# An antibody Fv against a molybdopterin synthase sulfur carrier subunit

A phenylalanine projects from a loop of the molybdopterin synthase sulfur carrier subunit of a Chloroflexota bacterium, and both chains of the starting antibody gather around it. All structures and binding outcomes here are predictions, with no experiment behind them.

Target: MIQVRVHFFSTIRARVGKKTIQVELPAGARVEDLKREIARLYPEAAAAIASMLTSVNQVFSEDSTEIPDQAEVAFFPHVSGG

Starting Fv: VH: QVQLVQSGAEVKKPGSSVKVSCKASGGTFRYSPISWVRQAPGQGLEWMGWIVARFGYTNYAQKFQGRVIITADESSNTAYMELNSLKSEDTAVYYCAKDQELYDSSGYLYENGGLGIWGQGTMVTVSS VL: DIVLTQTPLSLPVSLGDQASISCRSSQSLLDEDYLISFHWYLQKPGQSPKLLIYKVSNRASGVPDRFSGSGSGTDFTLKISRVEAEDLGVYFCSQHIFPLSITFGAGTKLELK

Modelled complex:
């Protein structure tokens, strides 16, 4: 199992109702797996999370990116607010 | 090692625009932010904004909002900074810069927010 | 906007002196958002800035161990244990708020008396 710290910014933070959460995932999990788990935990955020930009340890990442153990993952909207 | 090579010096008149290029080689371009930082003669550093090329994601410093446009071309690994409505106060050296590339014990790339890689700078002189 | 206040703005030294430069941020690094980081840069005359210390206390590659960084919250310090001629130049502190912005301090000029 890996431990992932998730940061929510902008509108996704409002939909989830938290700034950060801790998520546990199987080893080898990808960003897409994390997005699915967040959608399960927070159904009201499910549509929004699917379309978010993602960073893993401050490296902007694709849905197919593998997540290392103890990663810091951030979600924020595609449209930059600056 | 990642290198950032910028376009040459420019002399511009007030009211015109300038577009400075920054070509990256030897490292990651698509997913890493490329920042633009300027320095007027004898002055400090001002962050202008950044872009993440793969996603077209930009952020601009409030001072430059509405005057600066940062773009990127993934096919040439080149970022661009365009500054419009130039004034004499825009006379400065313009740098592109990028976070240093660090790797964890498992070989995953991560970035720590430190601008470890800098272009050589591009002097832009605005005079009538 | 975040403001970084560096003191002093000019620091005259003799070679071999210990030097200390302070930076105060208007925004605490202890904010619940763990994506805030703090760095130091050195710019020598006629050169691009060079990353010196990242994430408060980590020396960048090739930086001698006479440089050390410390601090937390809003107050940060760069120390040079024994100043050498190659250390002269302007030191900038910087704070990154990922994925939003980067801010620099005004700089401290380290120069010979």
């Amino acid at each position: 199992m890996i431990q992932v710290r998730v940061h929510f910014f902008s509108t996704i933070r409002a939909r989830v109702g938290k700034k950060t959460i801790q998520v546990e995932l199987p080893a080898g999990a990808r960003v897409e797996d994390l997005k699915r788990e967040i959608a399960r935990l927070y159904p009201e955020a499910a549509a929004a999370i699917a379309s978010m930009l993602t960073s893993v340890n401050q490296v902007f990442s694709e849905d197919s990116t593998e997540i290392p153990d103890q990663a810091e993952v951030a979600f924020f909207p595609h449209v930059s607010g600056g | 090692q990642v290198q950032l090579v910028q376009s040459g010096a420019e002399v511009k008149k007030p009211g015109s625009s300038v577009k400075v290029s920054c070509k990256a080689s030897g490292g990651t371009f698509r997913y890493s932010p490329i920042s633009w930082v300027r320095q007027a003669p004898g002055q400090g550093l001002e962050w202008m904004g950044w872009i993440v090329a793969r996603f077209g994601y930009t952020n601009y410093a409030q001072k430059f909002q509405g005057r600066v446009i940062i773009t990127a071309d993934e096919s040439s690994n080149t970022a661009y900074m365009e500054l419009n409505s130039l004034k004499s106060e825009d006379t400065a050296v313009y740098y592109c810069a990028k976070d240093q590339e660090l790797y964890d014990s498992s070989g995953y790339l991560y970035e720590n927010g430190g601008l470890g890689i800098w272009g050589q700078g591009t002097m832009v002189t605005v005079s009538s | 906007d975040i403001v970084l206040t560096q003191t002093p703005l000019s620091l005259p030294v003799s070679l071999g002196d210990q030097a200390s430069i302070s930076c105060r941020s208007s925004q605490s690094l202890l904010d619940e958002d763990y994506l805030i980081s703090f760095h130091w840069y050195l710019q020598k005359p006629g050169q691009s800035p060079k990353l010196l210390i990242y994430k408060v206390s980590n020396r960048a590659s090739g930086v001698p161990d006479r440089f050390s960084g410390s601090g937390s919250g809003t107050d940060f310090t760069l120390k040079i244990s024994r100043v050498e001629a190659e250390d002269l130049g302007v030191y900038f502190c910087s704070q990154h708020i990922f994925p939003l912005s980067i801010t620099f301090g005004a700089g401290t000029k380290l120069e010979l008396k």

Numbering runs sequentially along each chain, and residues without a heavy-chain or light-chain label belong to the target. The phenylalanine is Phe60, surrounded by heavy-chain Tyr31, Pro33, Val52, Phe55 and Tyr57 and light-chain Phe98. Each variant is compared with the parent sequence, the best design up to that point.

## The heavy-chain loops around Phe60

The first variant changes heavy-chain arginine 54 to glutamine and asparagine 59 to glutamate. The arginine forms a salt bridge with target Glu62, while the asparagine grazes Ser80 and Gly82. Computed binding goes down. The new glutamate hydrogen bonds to Ser80, but the glutamine hardly reaches Glu62, so the added bond probably fails to repay the lost charge pair.

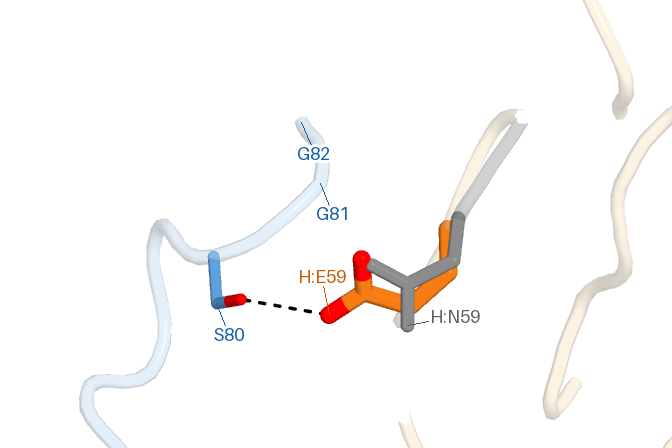
Heavy-chain asparagine 59 (gray) to glutamate (orange), with target Ser80, Gly81 and Gly82 in blue. These views use one predicted model apiece and draw its polar contacts as dashes; only those that persist from model to model count as bonds in the text.

Next come heavy-chain tyrosine 31 to asparagine and tyrosine 57 to phenylalanine. The former lies against Phe60 and hydrogen bonds to Glu62; the latter covers Leu53, Phe60, Phe76 and Ser80. The modelled interface deteriorates. The asparagine bonds to the Phe60 backbone but gives up Glu62, and the phenylalanine trades Phe76 for His78. Either substitution could be responsible.

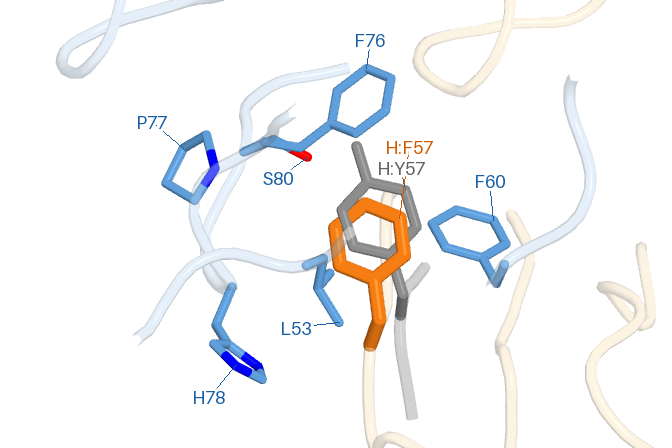
Heavy-chain tyrosine 57 to phenylalanine, near target Leu53, Phe60, Phe76 and His78.

Heavy-chain tyrosine 57 to leucine alters the same site, now together with light-chain tyrosine 34 to phenylalanine, where the old ring brushes His7. This variant is less likely to bind, by the model. The leucine retains Leu53 and Phe60 but misses Phe76 and Ser80, and the phenylalanine only skims Phe9. Leucine may be too small for this broad patch.

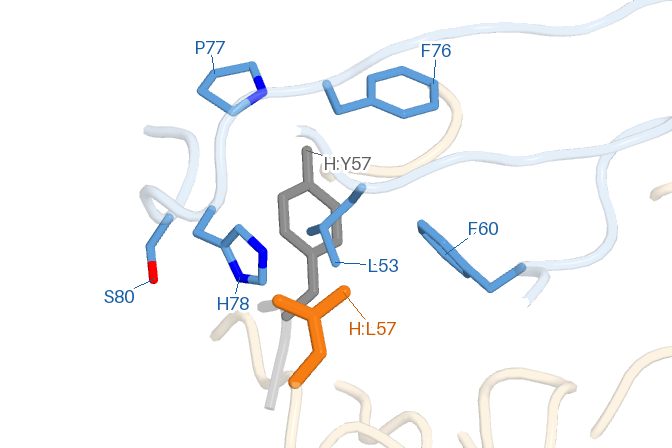
Heavy-chain tyrosine 57 to leucine, with target Leu53, Phe60, Phe76 and Ser80.

Heavy-chain tyrosine 57 to threonine comes with heavy-chain tyrosine 110 to leucine and light-chain aspartate 33 to asparagine. Heavy-chain Tyr110 rests on target Asn57, and the aspartate lightly touches His7, Phe9 and Arg13. The combination is computed to be unfavorable. The asparagine bonds to Lys19, but threonine and leucine make only glancing contact, suggesting that lost aromatic packing outweighs the gain.

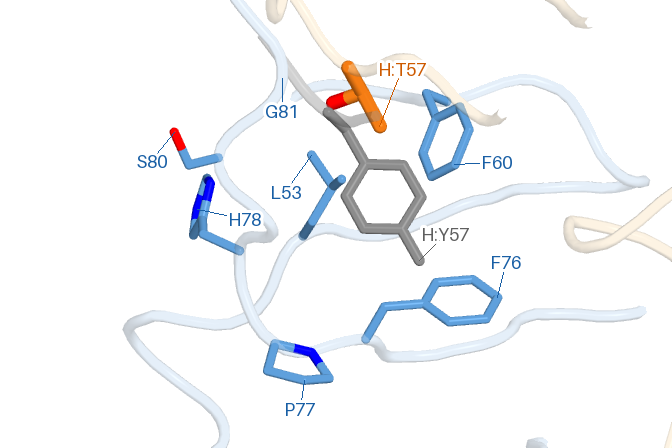
Heavy-chain tyrosine 57 to threonine, with target Leu53, Phe60 and Gly81.

Another variant takes heavy-chain tyrosine 31 to glutamate, tyrosine 57 to phenylalanine and tyrosine 110 to tryptophan. These rings contact Phe60 and Glu62, the Leu53 patch, and Asn57, respectively. Computed binding goes down sharply, and the antibody cannot be placed reliably. Repulsion between the new glutamate and Glu62 is plausible, though there are no trustworthy contacts to check it against.

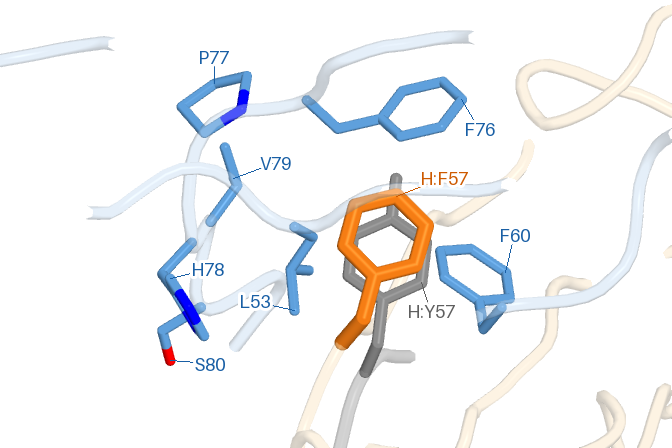
Heavy-chain tyrosine 57 to phenylalanine, shown with target Leu53, Phe60 and Phe76 through Ser80.

Heavy-chain phenylalanine 55 to serine is paired with heavy-chain tyrosine 108 to asparagine. The phenylalanine sits on Leu53 and Phe60, while the tyrosine bonds to Glu66 and leans on Pro68. The pair is expected to reduce affinity. Serine scarcely meets Leu53 and asparagine has no lasting contact, so both side chains are probably too short.

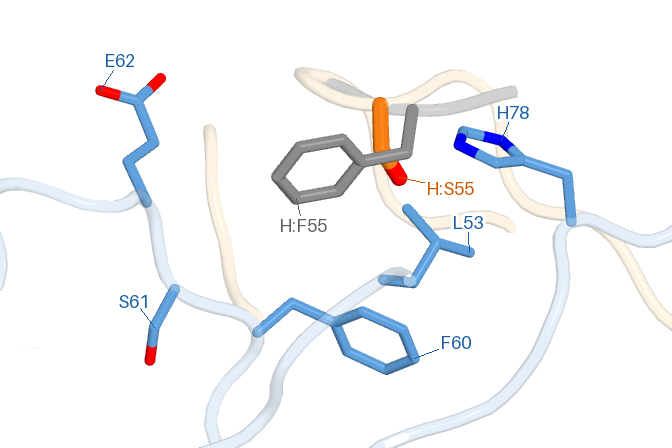
Heavy-chain phenylalanine 55 to serine, with target Leu53, Phe60 and Glu62.

## The aromatic surface shared by both chains

Light-chain tyrosine 34 to tryptophan enlarges a ring that only brushes His7. Computed binding is essentially unchanged, and the parent sequence stays. The indole hydrogen bonds to His7 and packs against His7, Gln58 and Ala74, while its backbone bonds to Gln58. Losses elsewhere, including the bond from heavy-chain Tyr108 to Glu66, may cancel these gains.

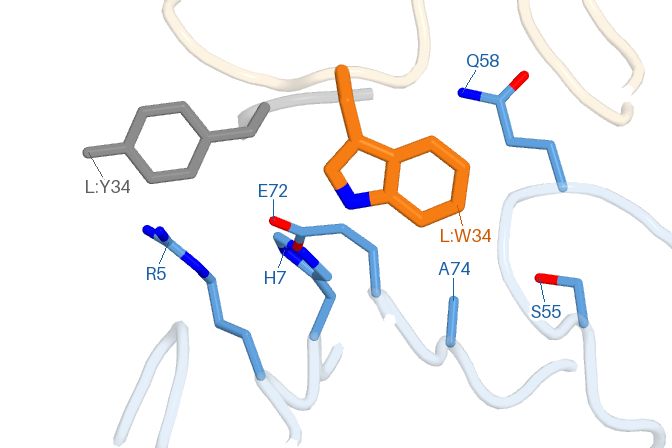
Light-chain tyrosine 34 to tryptophan, with target His7, Gln58 and Ala74.

The next variant changes heavy-chain tyrosine 31 to valine, tryptophan 50 to phenylalanine and phenylalanine 55 to histidine. All border Phe60, the tryptophan only loosely. The modelled interface deteriorates. Valine keeps Phe60 without Glu62, histidine keeps only Leu53, and the new phenylalanine makes no steady contact. A thinner enclosure around Phe60 is a likely cost.

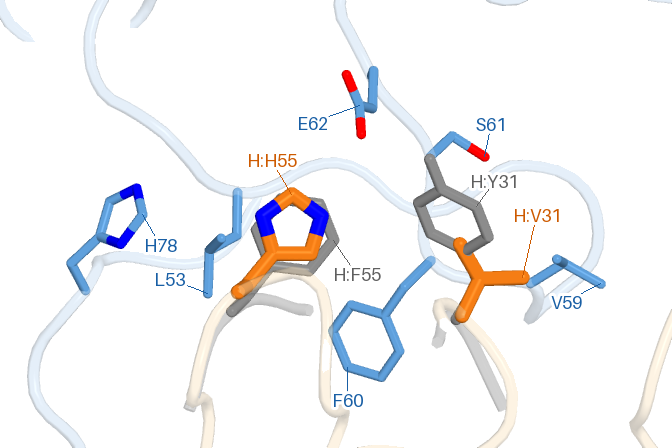
Heavy-chain phenylalanine 55 to histidine and tyrosine 31 to valine, with target Leu53, Phe60 and Glu62.

Heavy-chain valine 52 to leucine and phenylalanine 55 to leucine exchange hydrophobic side chains that both touch Phe60. The result is less likely to bind, by the model. Heavy-chain Leu52 holds Phe60, but heavy-chain Leu55 reaches only Leu53, and heavy-chain Tyr31 loses Glu62. Shape seems to matter here as well as hydrophobicity.

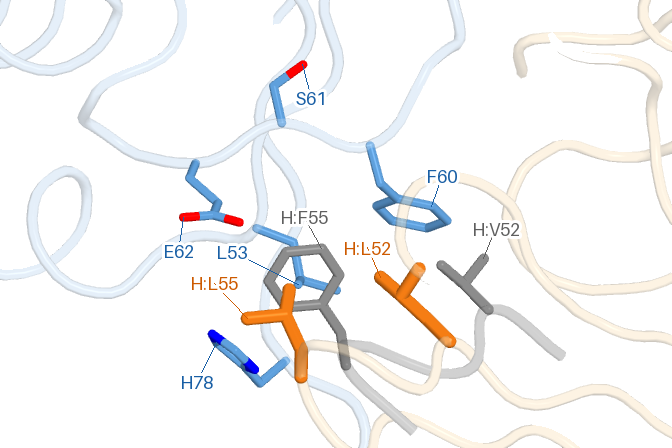
Heavy-chain phenylalanine 55 to leucine and valine 52 to leucine, with target Leu53, Phe60 and Glu62.

Light-chain phenylalanine 98 to glutamate and aspartate 33 to arginine accompany heavy-chain tyrosine 31 to asparagine. The phenylalanine lies across Ser55, Gln58 and Phe60, the aspartate is near Arg13, and the tyrosine holds Phe60 and Glu62. This set is computed to be strongly unfavorable and gives no dependable complex. A carboxylate against Phe60 could be costly, as could an arginine facing Arg13.

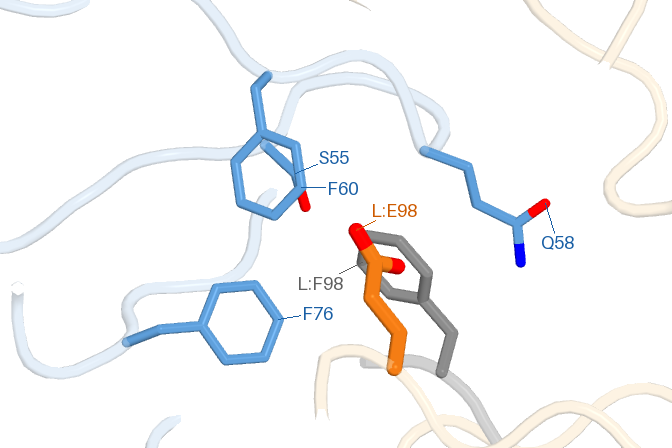
Light-chain phenylalanine 98 to glutamate, with target Ser55, Gln58, Phe60 and Phe76.

Light-chain phenylalanine 98 to aspartate replaces that ring again, alongside heavy-chain asparagine 59 to histidine at the fringe of Ser80 and Gly82. The pair is expected to reduce affinity greatly, and the binding geometry is again uncertain. Both variants with an acid at this position fare badly, which suggests a penalty for burying charge beside Phe60, although neither isolates it.

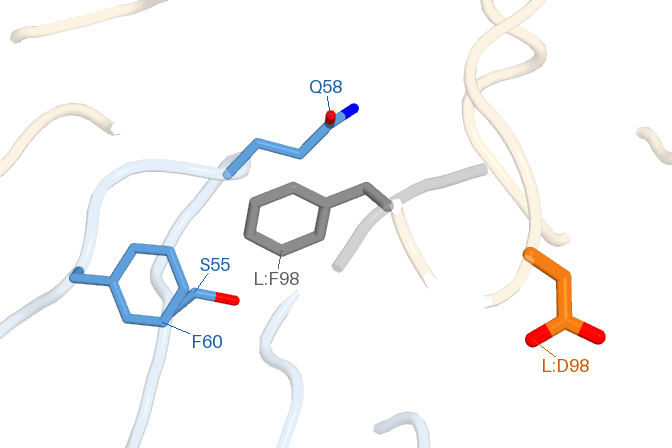
Light-chain phenylalanine 98 to aspartate, laid onto the parent's pose, with target Ser55, Gln58 and Phe60.

Heavy-chain tyrosine 57 to tryptophan, on its own, changes the ring spanning Leu53, Phe60, Phe76 and Ser80. Computed binding goes down. Tryptophan keeps the hydrophobic partners but loses Ser80. Elsewhere, heavy-chain Asn112 gains Gln58, while contacts with Glu66 and Phe9 disappear. Since smaller replacements also occur in poorer variants, tyrosine may offer a particular fit of ring size and hydroxyl.

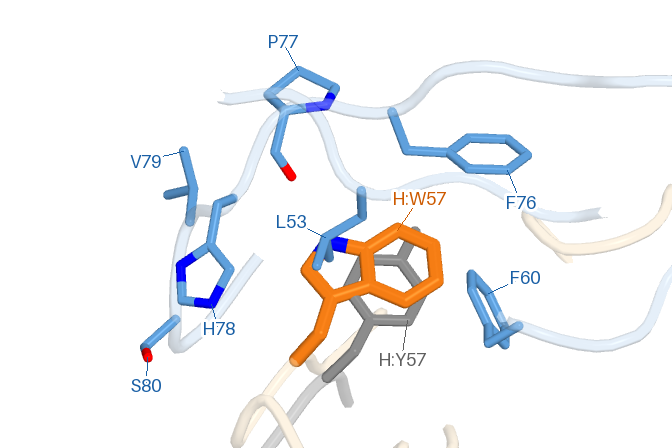
Heavy-chain tyrosine 57 to tryptophan, with target Leu53, Phe60, Phe76 and Ser80.

## CDR-H3 and its neighbors along Asn57 to Val59

Heavy-chain leucine 109 to proline replaces a side chain resting on Val59. The modelled interface improves, and this variant becomes the parent sequence. Proline only grazes Val56, Asn57 and Val59, while light-chain Phe98 takes over Phe76 from heavy-chain Tyr57. The contacts do not explain the gain; proline may restrain CDR-H3 in a suitable conformation.

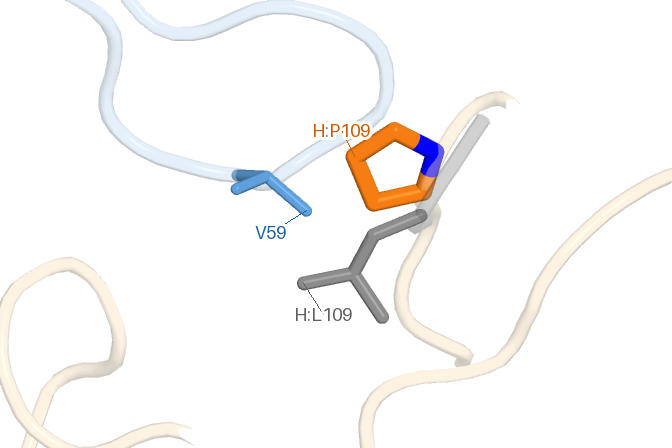
Heavy-chain leucine 109 to proline, beside target Val59.

On that background come heavy-chain glutamate 111 to valine and light-chain tyrosine 34 to glutamate. The old glutamate shares a backbone hydrogen bond with Asn57 and touches Gln58 and Val59; the tyrosine now skims Phe9. Computed binding goes up, and both substitutions are kept. Valine packs against Gln58, the new glutamate forms a salt bridge with Arg13, and light-chain Glu32 and Asp33 engage Arg5 and Lys19, respectively. Better charge matching along CDR-L1 is a likely contributor, though the valine's share cannot be separated.

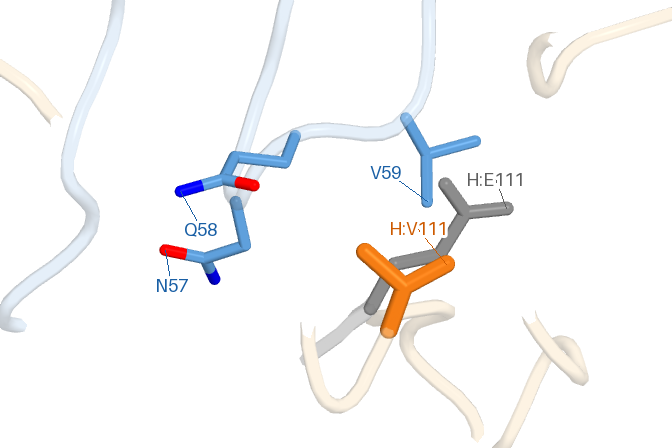
Heavy-chain glutamate 111 to valine, with target Asn57, Gln58 and Val59.

Heavy-chain serine 32 to threonine and tyrosine 108 to histidine then join light-chain histidine 96 to lysine. Of the old residues, only the tyrosine has steady contacts, with Glu66 and Pro68. The set is expected to enhance affinity and enters the parent sequence. Threonine meets Val59, the new histidine keeps Pro68 without Glu66, and lysine just reaches Gln58. Threonine's extra methyl may add useful packing, but no substitution can be credited alone.

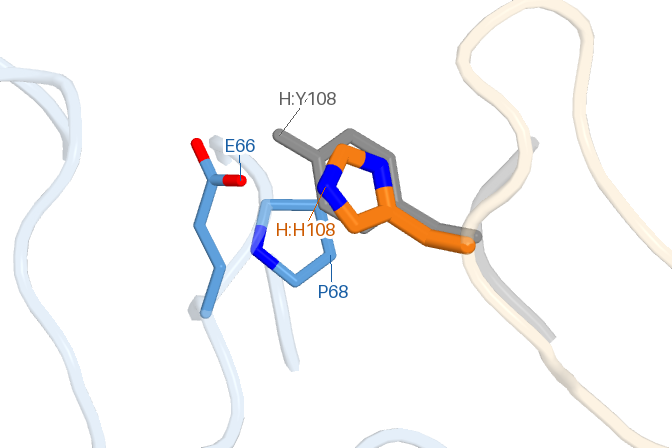
Heavy-chain tyrosine 108 to histidine, with target Glu66 and Pro68.

## CDR-L1 and the Leu53 patch

In CDR-L1, a variant changes light-chain aspartate 33 to tyrosine, glutamate 34 to glutamine and leucine 35 to threonine. The aspartate contacts His7, Lys19 and Thr20, the glutamate pairs with Arg13, and the leucine covers His7 and Phe9. The combination is computed to be unfavorable. Tyrosine settles against Arg5 and His7, but glutamine and threonine disengage, and light-chain Glu32 loses Arg5. The new ring apparently cannot replace the salt bridges and leucine packing.

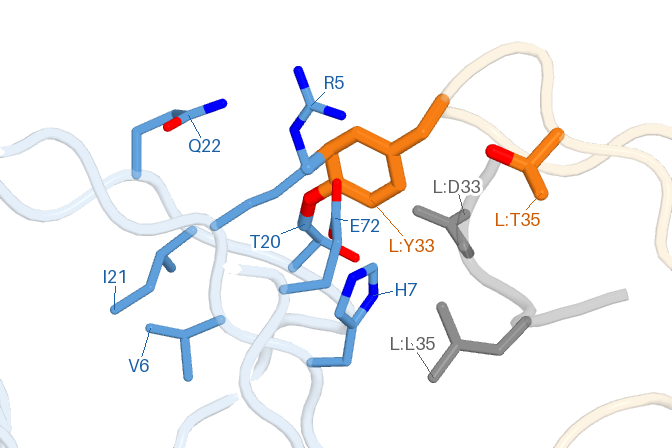
Light-chain aspartate 33 to tyrosine and leucine 35 to threonine, with the parent laid onto the new pose near target Arg5, His7 and Thr20.

Light-chain leucine 35 to arginine alters just the side chain on His7 and Phe9. This variant is less likely to bind, by the model. Arginine merely brushes Gln58, light-chain Asp33 loses its bonds to His7 and Thr20, and light-chain Glu34 loses Arg13. The leucine probably seats the loop so that its acidic neighbors reach their partners.

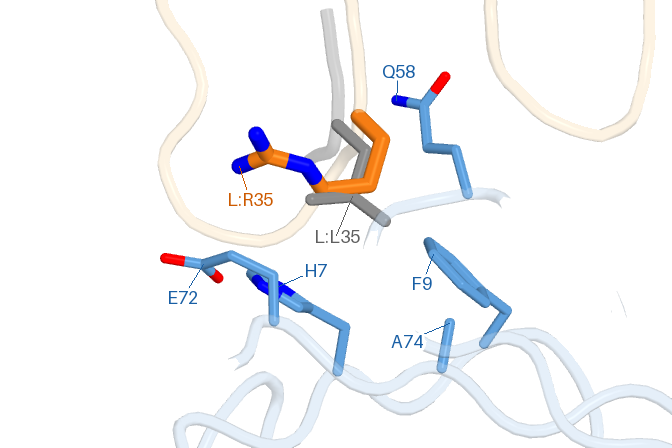
Light-chain leucine 35 to arginine, with target His7, Phe9 and Gln58.

Heavy-chain tyrosine 57 to valine is combined with heavy-chain histidine 108 to tyrosine. In the parent sequence, the tyrosine covers Leu53, Phe60 and Phe76, and the histidine touches Pro68. Computed binding goes down. The restored heavy-chain Tyr108 bonds to Glu66 again, but valine retains only Leu53, so losing the ring against Phe60 seems the likelier cause.

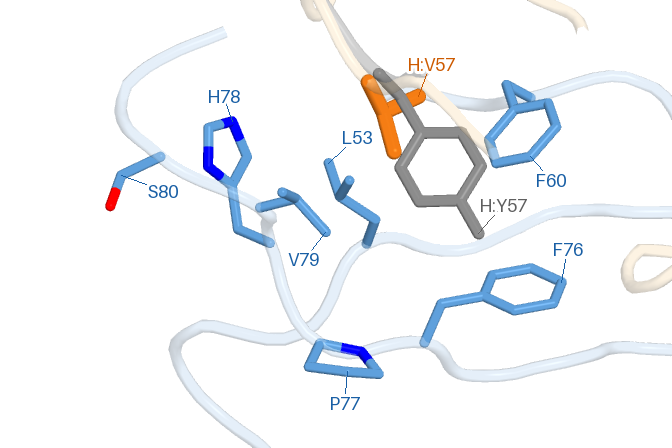
Heavy-chain tyrosine 57 to valine, with target Leu53, Phe60 and Phe76.

## The whole interface

The best design carries heavy-chain Thr32, His108, Pro109 and Val111 with light-chain Glu34 and Lys96. By the model, it is far more likely to bind than the starting Fv, and its interface is predicted with confidence.

Final Fv: VH: QVQLVQSGAEVKKPGSSVKVSCKASGGTFRYTPISWVRQAPGQGLEWMGWIVARFGYTNYAQKFQGRVIITADESSNTAYMELNSLKSEDTAVYYCAKDQELYDSSGHPYVNGGLGIWGQGTMVTVSS VL: DIVLTQTPLSLPVSLGDQASISCRSSQSLLDEDELISFHWYLQKPGQSPKLLIYKVSNRASGVPDRFSGSGSGTDFTLKISRVEAEDLGVYFCSQKIFPLSITFGAGTKLELK

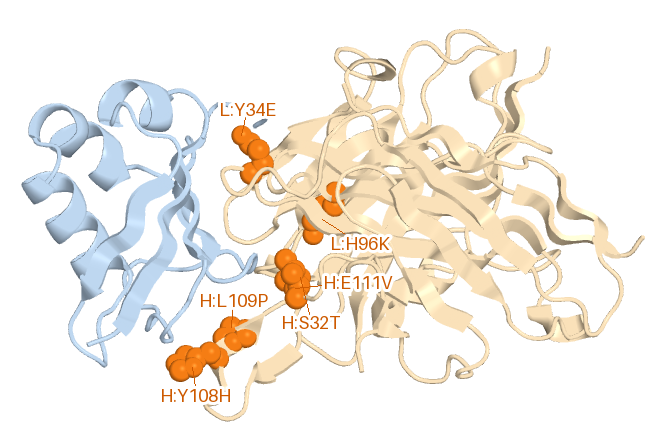
The final complex, with the target pale blue, the binder pale orange and side chains that differ from the start as orange spheres.

The predictions favor a close, largely aromatic enclosure for target Phe60 and the adjoining Leu53. Heavy-chain Tyr31, Phe55 and Tyr57 and light-chain Phe98 supply the rings, with the compact heavy-chain Pro33 and Val52 filling in. At its edge, Glu62 is best met by a salt bridge from heavy-chain Arg54 and a hydrogen bond from heavy-chain Tyr31.

Beyond this core, they favor compact side chains along Gln58 and Val59, including heavy-chain Pro109, the only gain traced to a single substitution. They also favor an acidic CDR-L1, with light-chain Glu32, Asp33 and Glu34 facing Arg5, Lys19 and Arg13, and light-chain Leu35 providing hydrophobic support on His7 and Phe9.

The changes to avoid, by these predictions, are shrinking the core rings, enlarging heavy-chain Tyr57 and making light-chain Leu35 polar. Acids in place of the rings against Phe60 deserve the most caution, since every variant with a large computed loss contains one.